Student: The target is excisionase from Providencia: MTLDNAYMTTKDVCEHLRISSRTLDRRRKRAVLPFPEPDCSYQGSENRWFKYKVLEWQTKDSELSKASRK

The starting nanobody, numbered sequentially along its chain, is: QVQLQESGGGLVQAGGSLRLSCAASGSISSFNPMGWYRQAPGKQRELLASILSDGTTVYADSVKDRFTISRDNAKNTVYLQINSLKPEDTAVYYCNSFVVYTAGSYADYWGQGTQVTVSS

Co-folded model of the target and the binder:
């Protein structure tokens, strides 16, 4: 059985992207290509994002960053 | 302006395969990344796979053992091979391309979608 981890917590996102939670917060509030809003929240639980949305954002952010470096 | 045209959808029996194609055209020639999404009735549109011009791929965990994305950079065309189809794969499949014009200037372009229907 392959575990299909459909969600990432804030900790998972920060570890995956190798950034601090403060940096993640800045990415979420960024005007240009903001990090996506959480997909799922329960009372008393952490924010969660579908893994594919995190990966989608990551690839687009990489391309946008290349244009900024010119 | 940019146009994306999907093809290759249709009705197929469970266990079957389809190959979807999407050709990008327009006055802009920088289509990167390109990807495939789907949306079933009453569900959110979800990313299936994305591919960069250098061949780097990203897959949703739920499909990575059955779906394969590829691209032909000369034709600005992206493909999705979808194997071992299940009724739960029934959805409208959309092609997407991301285009960065300058720092801070970007757009996503979407095709009209192609229906895939999997019968049991």
């Amino acid at each position: 059985m392959t575990l299909d981890n459909a969600y990432m917590t804030t900790k998972d996102v920060c570890e995956h992207l190798r950034i601090s939670s403060r940096t993640l917060d800045r990415r979420r509030k960024r005007a240009v290509l903001p990090f996506p809003e959480p997909d799922c929240s329960y009372q008393g639980s952490e924010n969660r994002w579908f893994k594919y949305k995190v990966l989608e954002w990551q690839t687009k952010d990489s391309e946008l960053s290349k244009a900024s470096r010119k | 302006q940019v146009q994306l045209q999907e093809s290759g959808g249709g009705l197929v029996q469970a266990g079957g395969s389809l190959r979807l194609s999407c050709a990008a055209s327009g006055s802009i020639s920088s289509f990167n990344p390109m990807g495939w999404y789907r949306q079933a009735p009453g569900k959110q549109r979800e990313l299936l796979a994305s591919i960069l011009s250098d061949g780097t791929t990203v897959y949703a965990d739920s499909v990575k053992d059955r779906f394969t994305i590829s691209r032909d950079n000369a034709k600005n065309t992206v493909y999705l091979q979808i194997n071992s189809l299940k009724p739960e794969d029934t959805a409208v499949y959309y092609c997407n391309s991301f285009v960065v014009y300058t720092a801070g200037s970007y757009a996503d372009y979407w095709g009209q979608g192609t229906q895939v229907t999997v019968s049991s």

Tutor: All structures and binding effects here are predicted by a model, not measured in experiments.

Student: What do F98L and G104N do in the binder's CDR3?

Tutor: The variant ranks lower, so the starting design remains the template. F98 lies against target K60 and E63, while G104 only grazes target V32 and L64. The variant cannot be placed reliably on the target, so its contacts are unknown, and either replacement could be responsible.

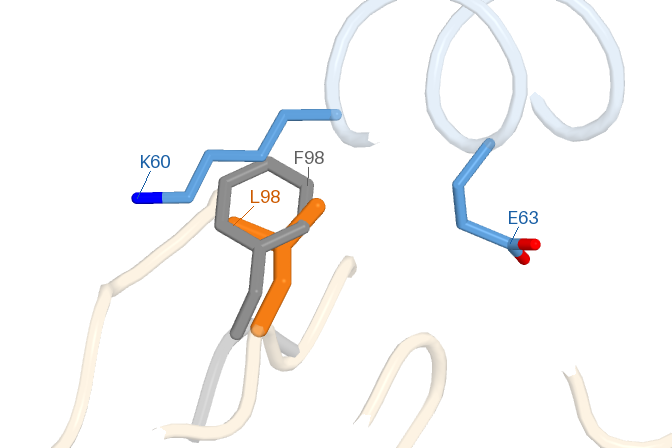
F98L beside target K60 and E63, with the old side chain gray, the new one orange and target residues blue. Dashes in these pictures mark polar contacts in a single prediction; the discussion ignores those that don't recur across predictions.

Student: What about N32K in CDR1, with Y106K and D108Q in CDR3?

Tutor: They are computed to be unfavorable. N32 hydrogen-bonds to target E63, Y106 rests on target V32 and L33 and bonds to the L33 backbone, and D108 forms a salt bridge with target K60. No dependable pose emerges, plausibly because an aromatic ring and a matching charge disappear together.

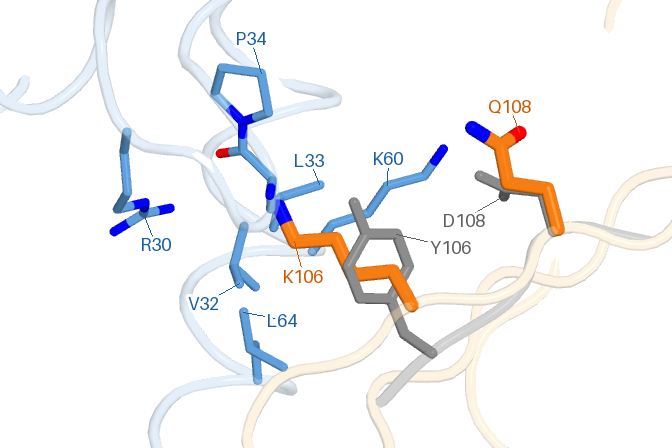
Y106K and D108Q overlaid on the template's pose, with target R30, V32, L33, P34, K60 and L64.

Student: And Y59R in CDR2?

Tutor: It ranks about the same and is not kept. Y59 only brushes target L55, and arginine finds no steady partner, so little seems to be at stake.

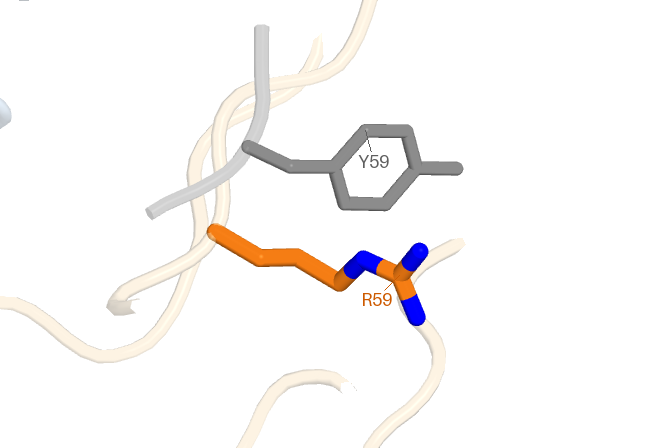
Y59R, with no target residue near enough to draw.

Student: How does S50E, also in CDR2, fare?

Tutor: The ranking is essentially unchanged, and the template stays. S50 skims target T59, whereas glutamate puts a negative charge near target E56. Binder P33 gains contact with T59, which may offset the repulsion.

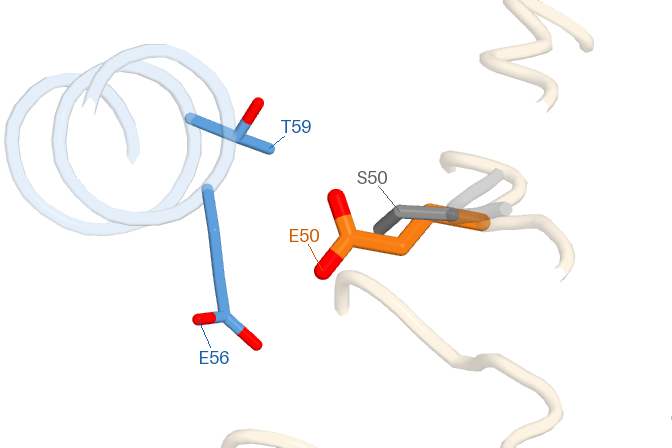
S50E with target E56 and T59.

Student: Suppose CDR3 takes V100Y, Y106P and D108R.

Tutor: That variant ranks lower, with no trustworthy pose. In the template, V100 touches target E63 and L64. Tyrosine might crowd that spot, proline removes the ring lying on the target's V32–L33 loop, and arginine reverses the charge facing target K60. Any of these could contribute.

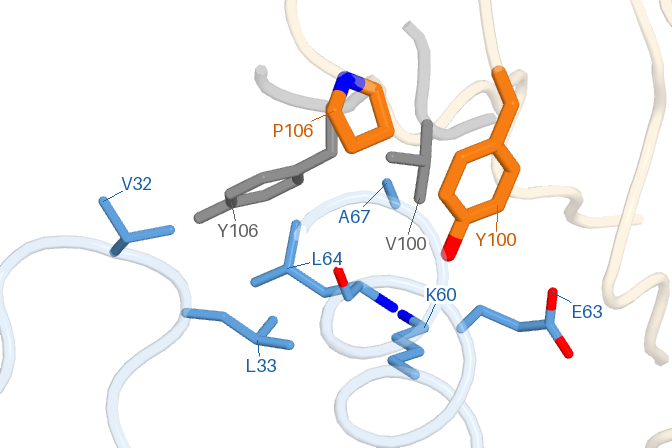
V100Y and Y106P overlaid on the template's pose, with target V32, L33, K60, E63, L64 and A67.

Student: What of F98D, G104D and Y106T in the same loop?

Tutor: The combination is computed to be unfavorable, and its placement is uncertain. Small polar side chains probably cannot cover target K60 and E63 as F98 does, or target V32 and L33 as Y106 does. The effect of G104D cannot be separated out.

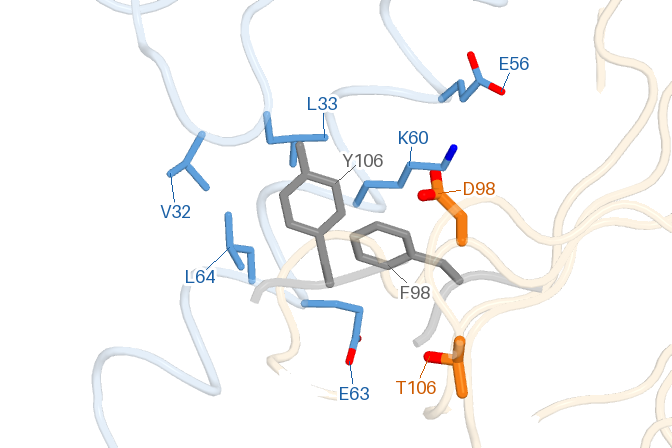
Y106T and F98D overlaid on the template's pose, with target V32, L33, E56, K60, E63 and L64.

Student: And Y59H, F98L and Y106F together?

Tutor: They rank lower, again without a reliable pose. Y59 has little contact to lose. Leucine offers less surface than F98 to target K60 and E63, and F106 keeps the ring but lacks the hydroxyl that may supply the bond to target L33. Those are possible reasons only.

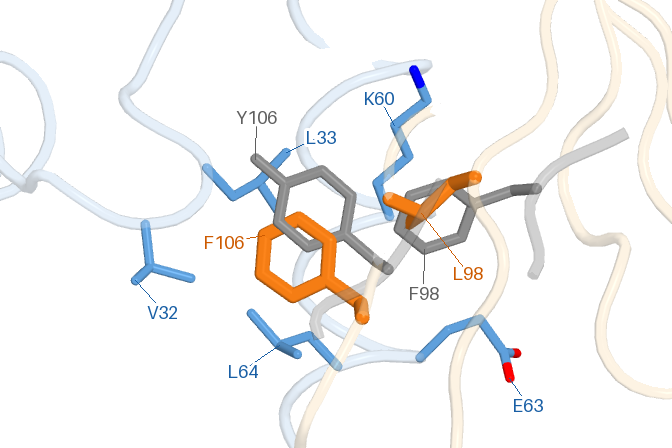
Y106F and F98L with target V32, L33, K60, E63 and L64.

Student: What does F98D do alone?

Tutor: It is computed to be unfavorable. Aspartate might seem a partner for target K60, but no convincing pose results. Lysine and glutamate have hydrocarbon stems, so I infer that the ring suits those of target K60 and E63, while a short acid loses that surface and may repel E63.

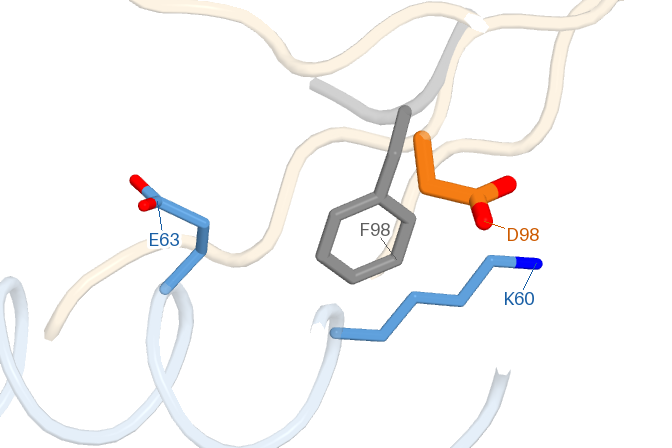
F98D overlaid on the template's pose, with target K60 and E63.

Student: How about P33V in CDR1?

Tutor: This ranks higher and becomes the template. Proline hardly reaches target T59 and E63, while valine settles against both. That closer fit to the helix apparently outweighs the contacts lost between binder V58 and target L55, and between binder F98 and V100 and target E63.

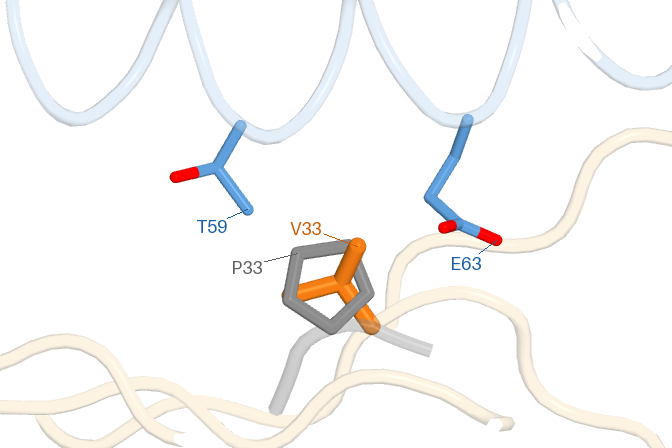
P33V with target T59 and E63.

Student: What happens with V33R and F98R?

Tutor: The variant ranks far lower and has no credible placement. V33 contacts target T59 and E63, and F98 contacts target K60. Long, charged arginines may fit poorly despite the acid nearby, and R98 could repel K60.

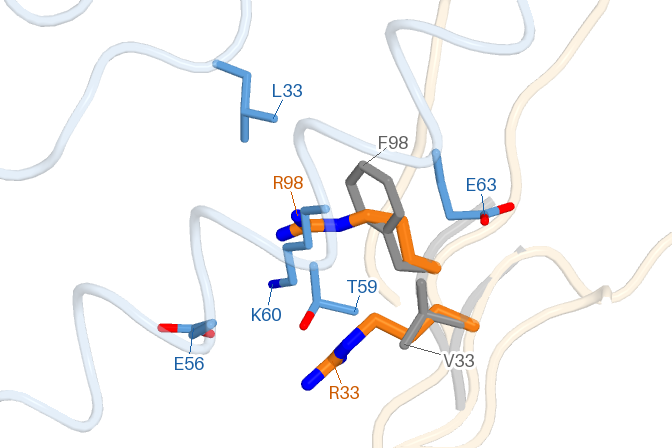
V33R and F98R overlaid on the template's pose, with target L33, E56, T59, K60 and E63.

Student: And L52F in CDR2, with F98M and G104R?

Tutor: Together they are computed to be unfavorable. Position 52 still meets target T59 and E63, 98 still meets target K60, and 104 still grazes target V32. Binder V58, V100 and Y106 even gain contacts, so the contacts do not explain this result.

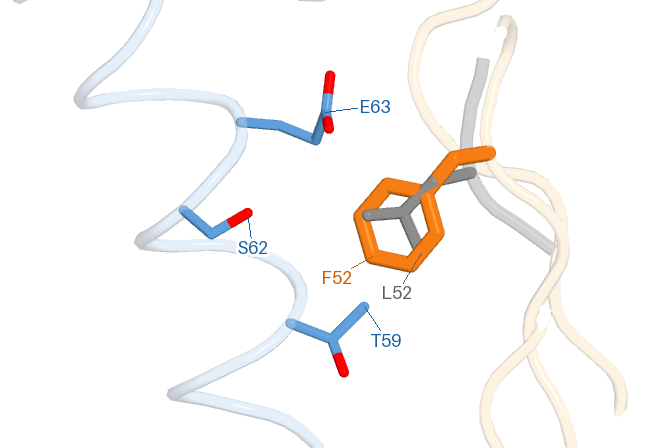
L52F with target T59, S62 and E63.

Student: What about V33H, S50N and G104I?

Tutor: This set is computed to be favorable, and all three enter the template. H33 keeps contact with target T59 and E63 and adds a hydrogen bond to E63. N50 bonds to T59, where serine has no steady contact, and I104 rests on target V32, which glycine scarcely reaches. Binder S53 also gains bonds to target E63 and K66, while binder N32 lets go of E63. No single replacement can take the credit.

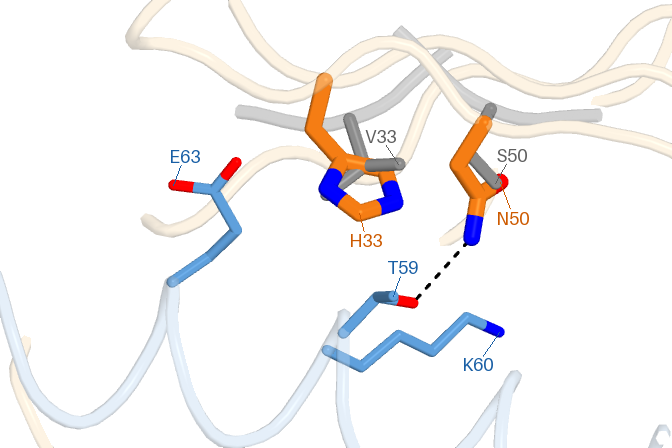
V33H and S50N with target T59, K60 and E63.

Student: How do N50R and I104R compare?

Tutor: They rank level with the template and are not kept. R50 retains the bond to target T59 and lies against it, but brings positive charge near target K60. R104 touches target V32 as isoleucine does. Binder H33 loses its bond to target E63, and framework bonds rearrange, so gains and losses may cancel.

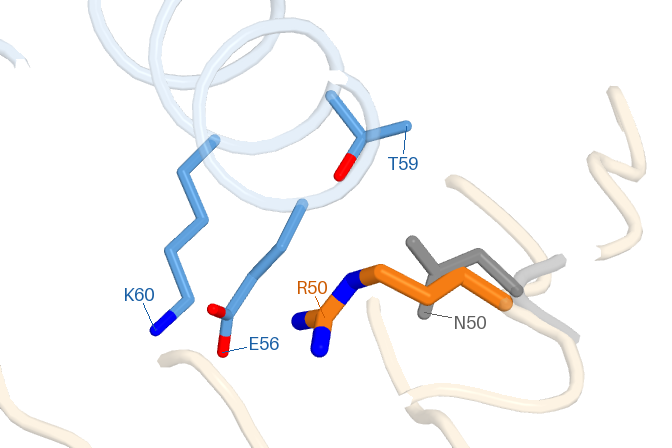
N50R with target E56, T59 and K60.

Student: What if CDR2 takes L52F and S53Y?

Tutor: That is computed to be strongly unfavorable. L52 sits against target T59 and E63, and S53 hydrogen-bonds to target E63 and K66. Two aromatic rings may be too bulky so near the helix, though there is no reliable pose to confirm it.

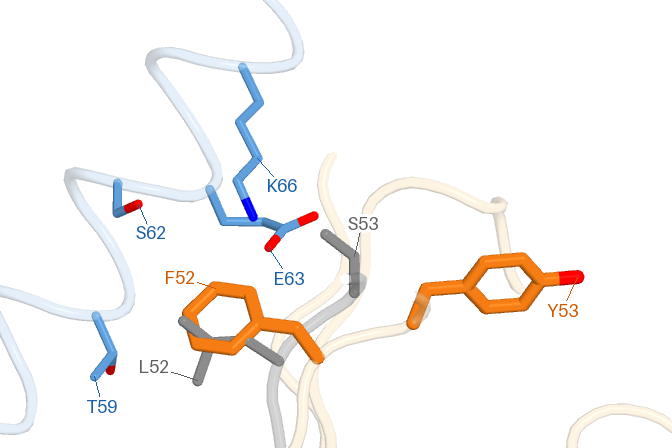
L52F and S53Y with target T59, S62, E63 and K66.

Student: And H33V with N50R?

Tutor: The pair ranks higher, giving a new template. V33 gives up histidine's bond to target E63 but still touches it and target T59. R50 keeps the T59 bond and lies along T59 and target E56, an acid that may suit its charge. Binder F31 gains contact with target K66 and A67, and the binder's N32 backbone bonds to E63, although framework contacts with target Y52 and K53 are lost. Since N50R also appears in a neutral variant, its value may depend on its neighbors.

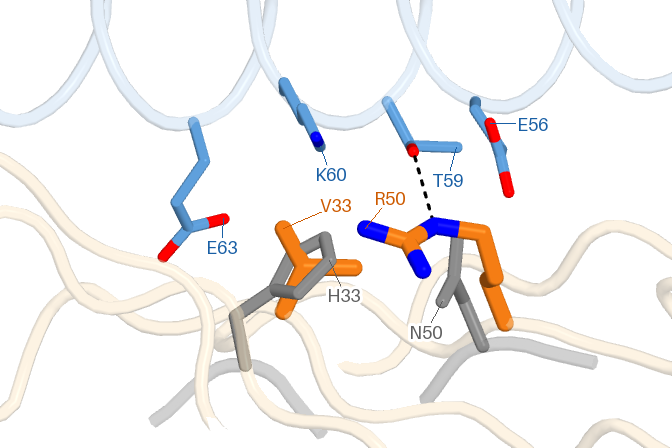
H33V and N50R with target E56, T59, K60 and E63.

Student: What comes of S53W and V58I in CDR2?

Tutor: They rank far lower. S53 bonds to target E63 through both side chain and backbone, whereas tryptophan makes no steady contact. I58 keeps valine's contact with target T59 but not L55. Binder L52 gains contact with E63, but N32 loses its backbone bond there. The lost hydrogen bonds are a plausible cause.

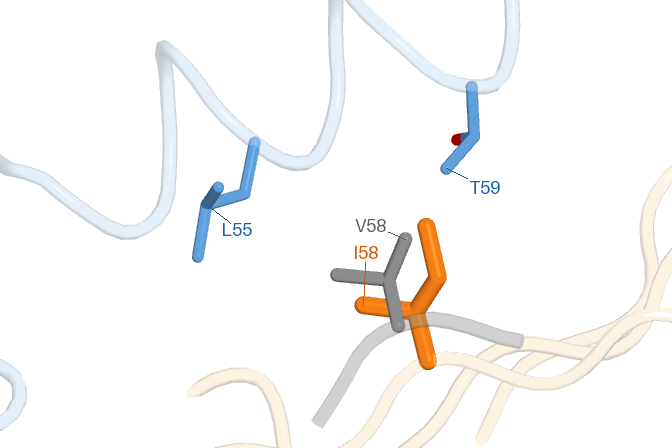
V58I with target L55 and T59.

Student: How about S30N in CDR1 with L52H?

Tutor: This variant is computed to be strongly unfavorable. Position 30 loses a faint contact with target E63, and 52 trades leucine's contact with target T59 for a hydrogen bond to E63. The pose shifts: binder F31 leaves target K66 and A67, and binder N32 touches E63 without its backbone bond. The new bond apparently does not repay those losses.

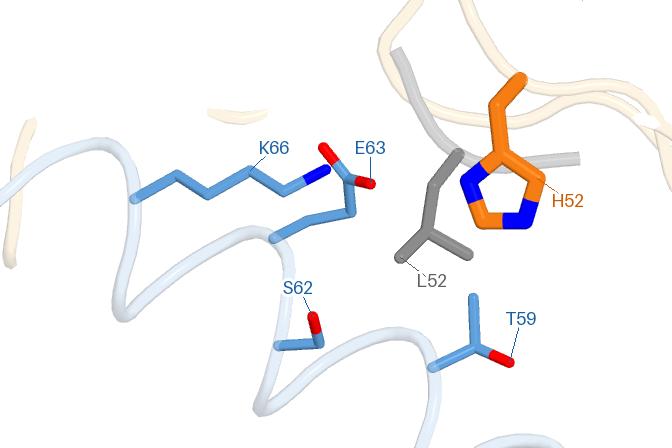
L52H with target T59, S62, E63 and K66.

Student: And F31I, R50S and T102S, one in each CDR?

Tutor: They rank lower. F31 covers target E63, K66 and A67, and R50 engages target E56 and T59, but neither smaller replacement holds a steady contact. Position 102 stays marginal, near target L64. Binder S53 also loses its bonds to E63, so the cost may be spread over several positions.

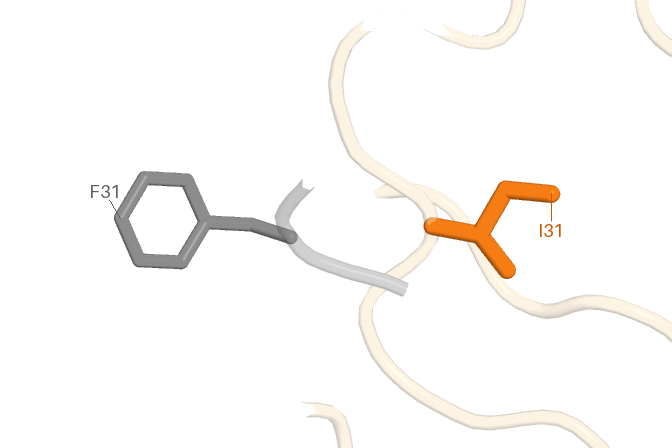
F31I, with the template overlaid on the new pose and no target residue near enough to draw.

Student: What does V33P do to this template?

Tutor: It is computed to be unfavorable. Proline keeps contact with target E63 but loses T59, and the pose shifts. The framework gains contacts with target Y52 and E56, while binder F31 leaves target K66 and A67 and binder N32 loses its backbone bond. Valine therefore seems to help seat CDR1 on the helix.

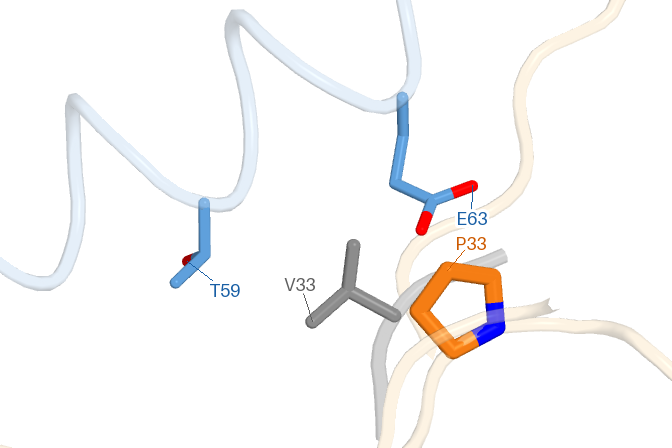
V33P with target T59 and E63.

Student: Which design is best overall?

Tutor: The template carrying P33V, S50R and G104I relative to the start. It ranks far higher than the starting design, and its interface is predicted with moderate confidence: QVQLQESGGGLVQAGGSLRLSCAASGSISSFNVMGWYRQAPGKQRELLARILSDGTTVYADSVKDRFTISRDNAKNTVYLQINSLKPEDTAVYYCNSFVVYTAISYADYWGQGTQVTVSS

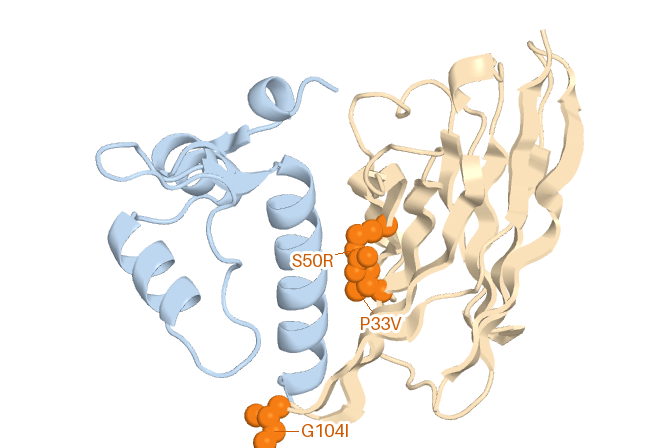
The final complex, with the target pale blue, the binder pale orange and side chains that differ from the start as orange spheres.

Student: So what does this target want from a binder?

Tutor: The predictions favor close coverage of the target helix around T59 and E63, with hydrogen bonds alongside. On the binder, that means valine at 33, phenylalanine at 31, leucine at 52, a small hydrogen-bonding serine at 53, and a hydrogen-bond donor such as arginine at 50. Target K60 is met by the ring of F98 and the charge of D108, and the target's V32–L33 loop by nonpolar I104 and aromatic Y106. Binder D54 and D61 pair with target K66 and K51, and binder Y37 bonds to target E56.

Single replacements support valine over proline at 33 and phenylalanine over aspartate at 98, while the rest is inferred from combinations and contacts. The predictions disfavor variants that replace F98 or Y106, remove the acid at 108, or put rings at 52 or 53.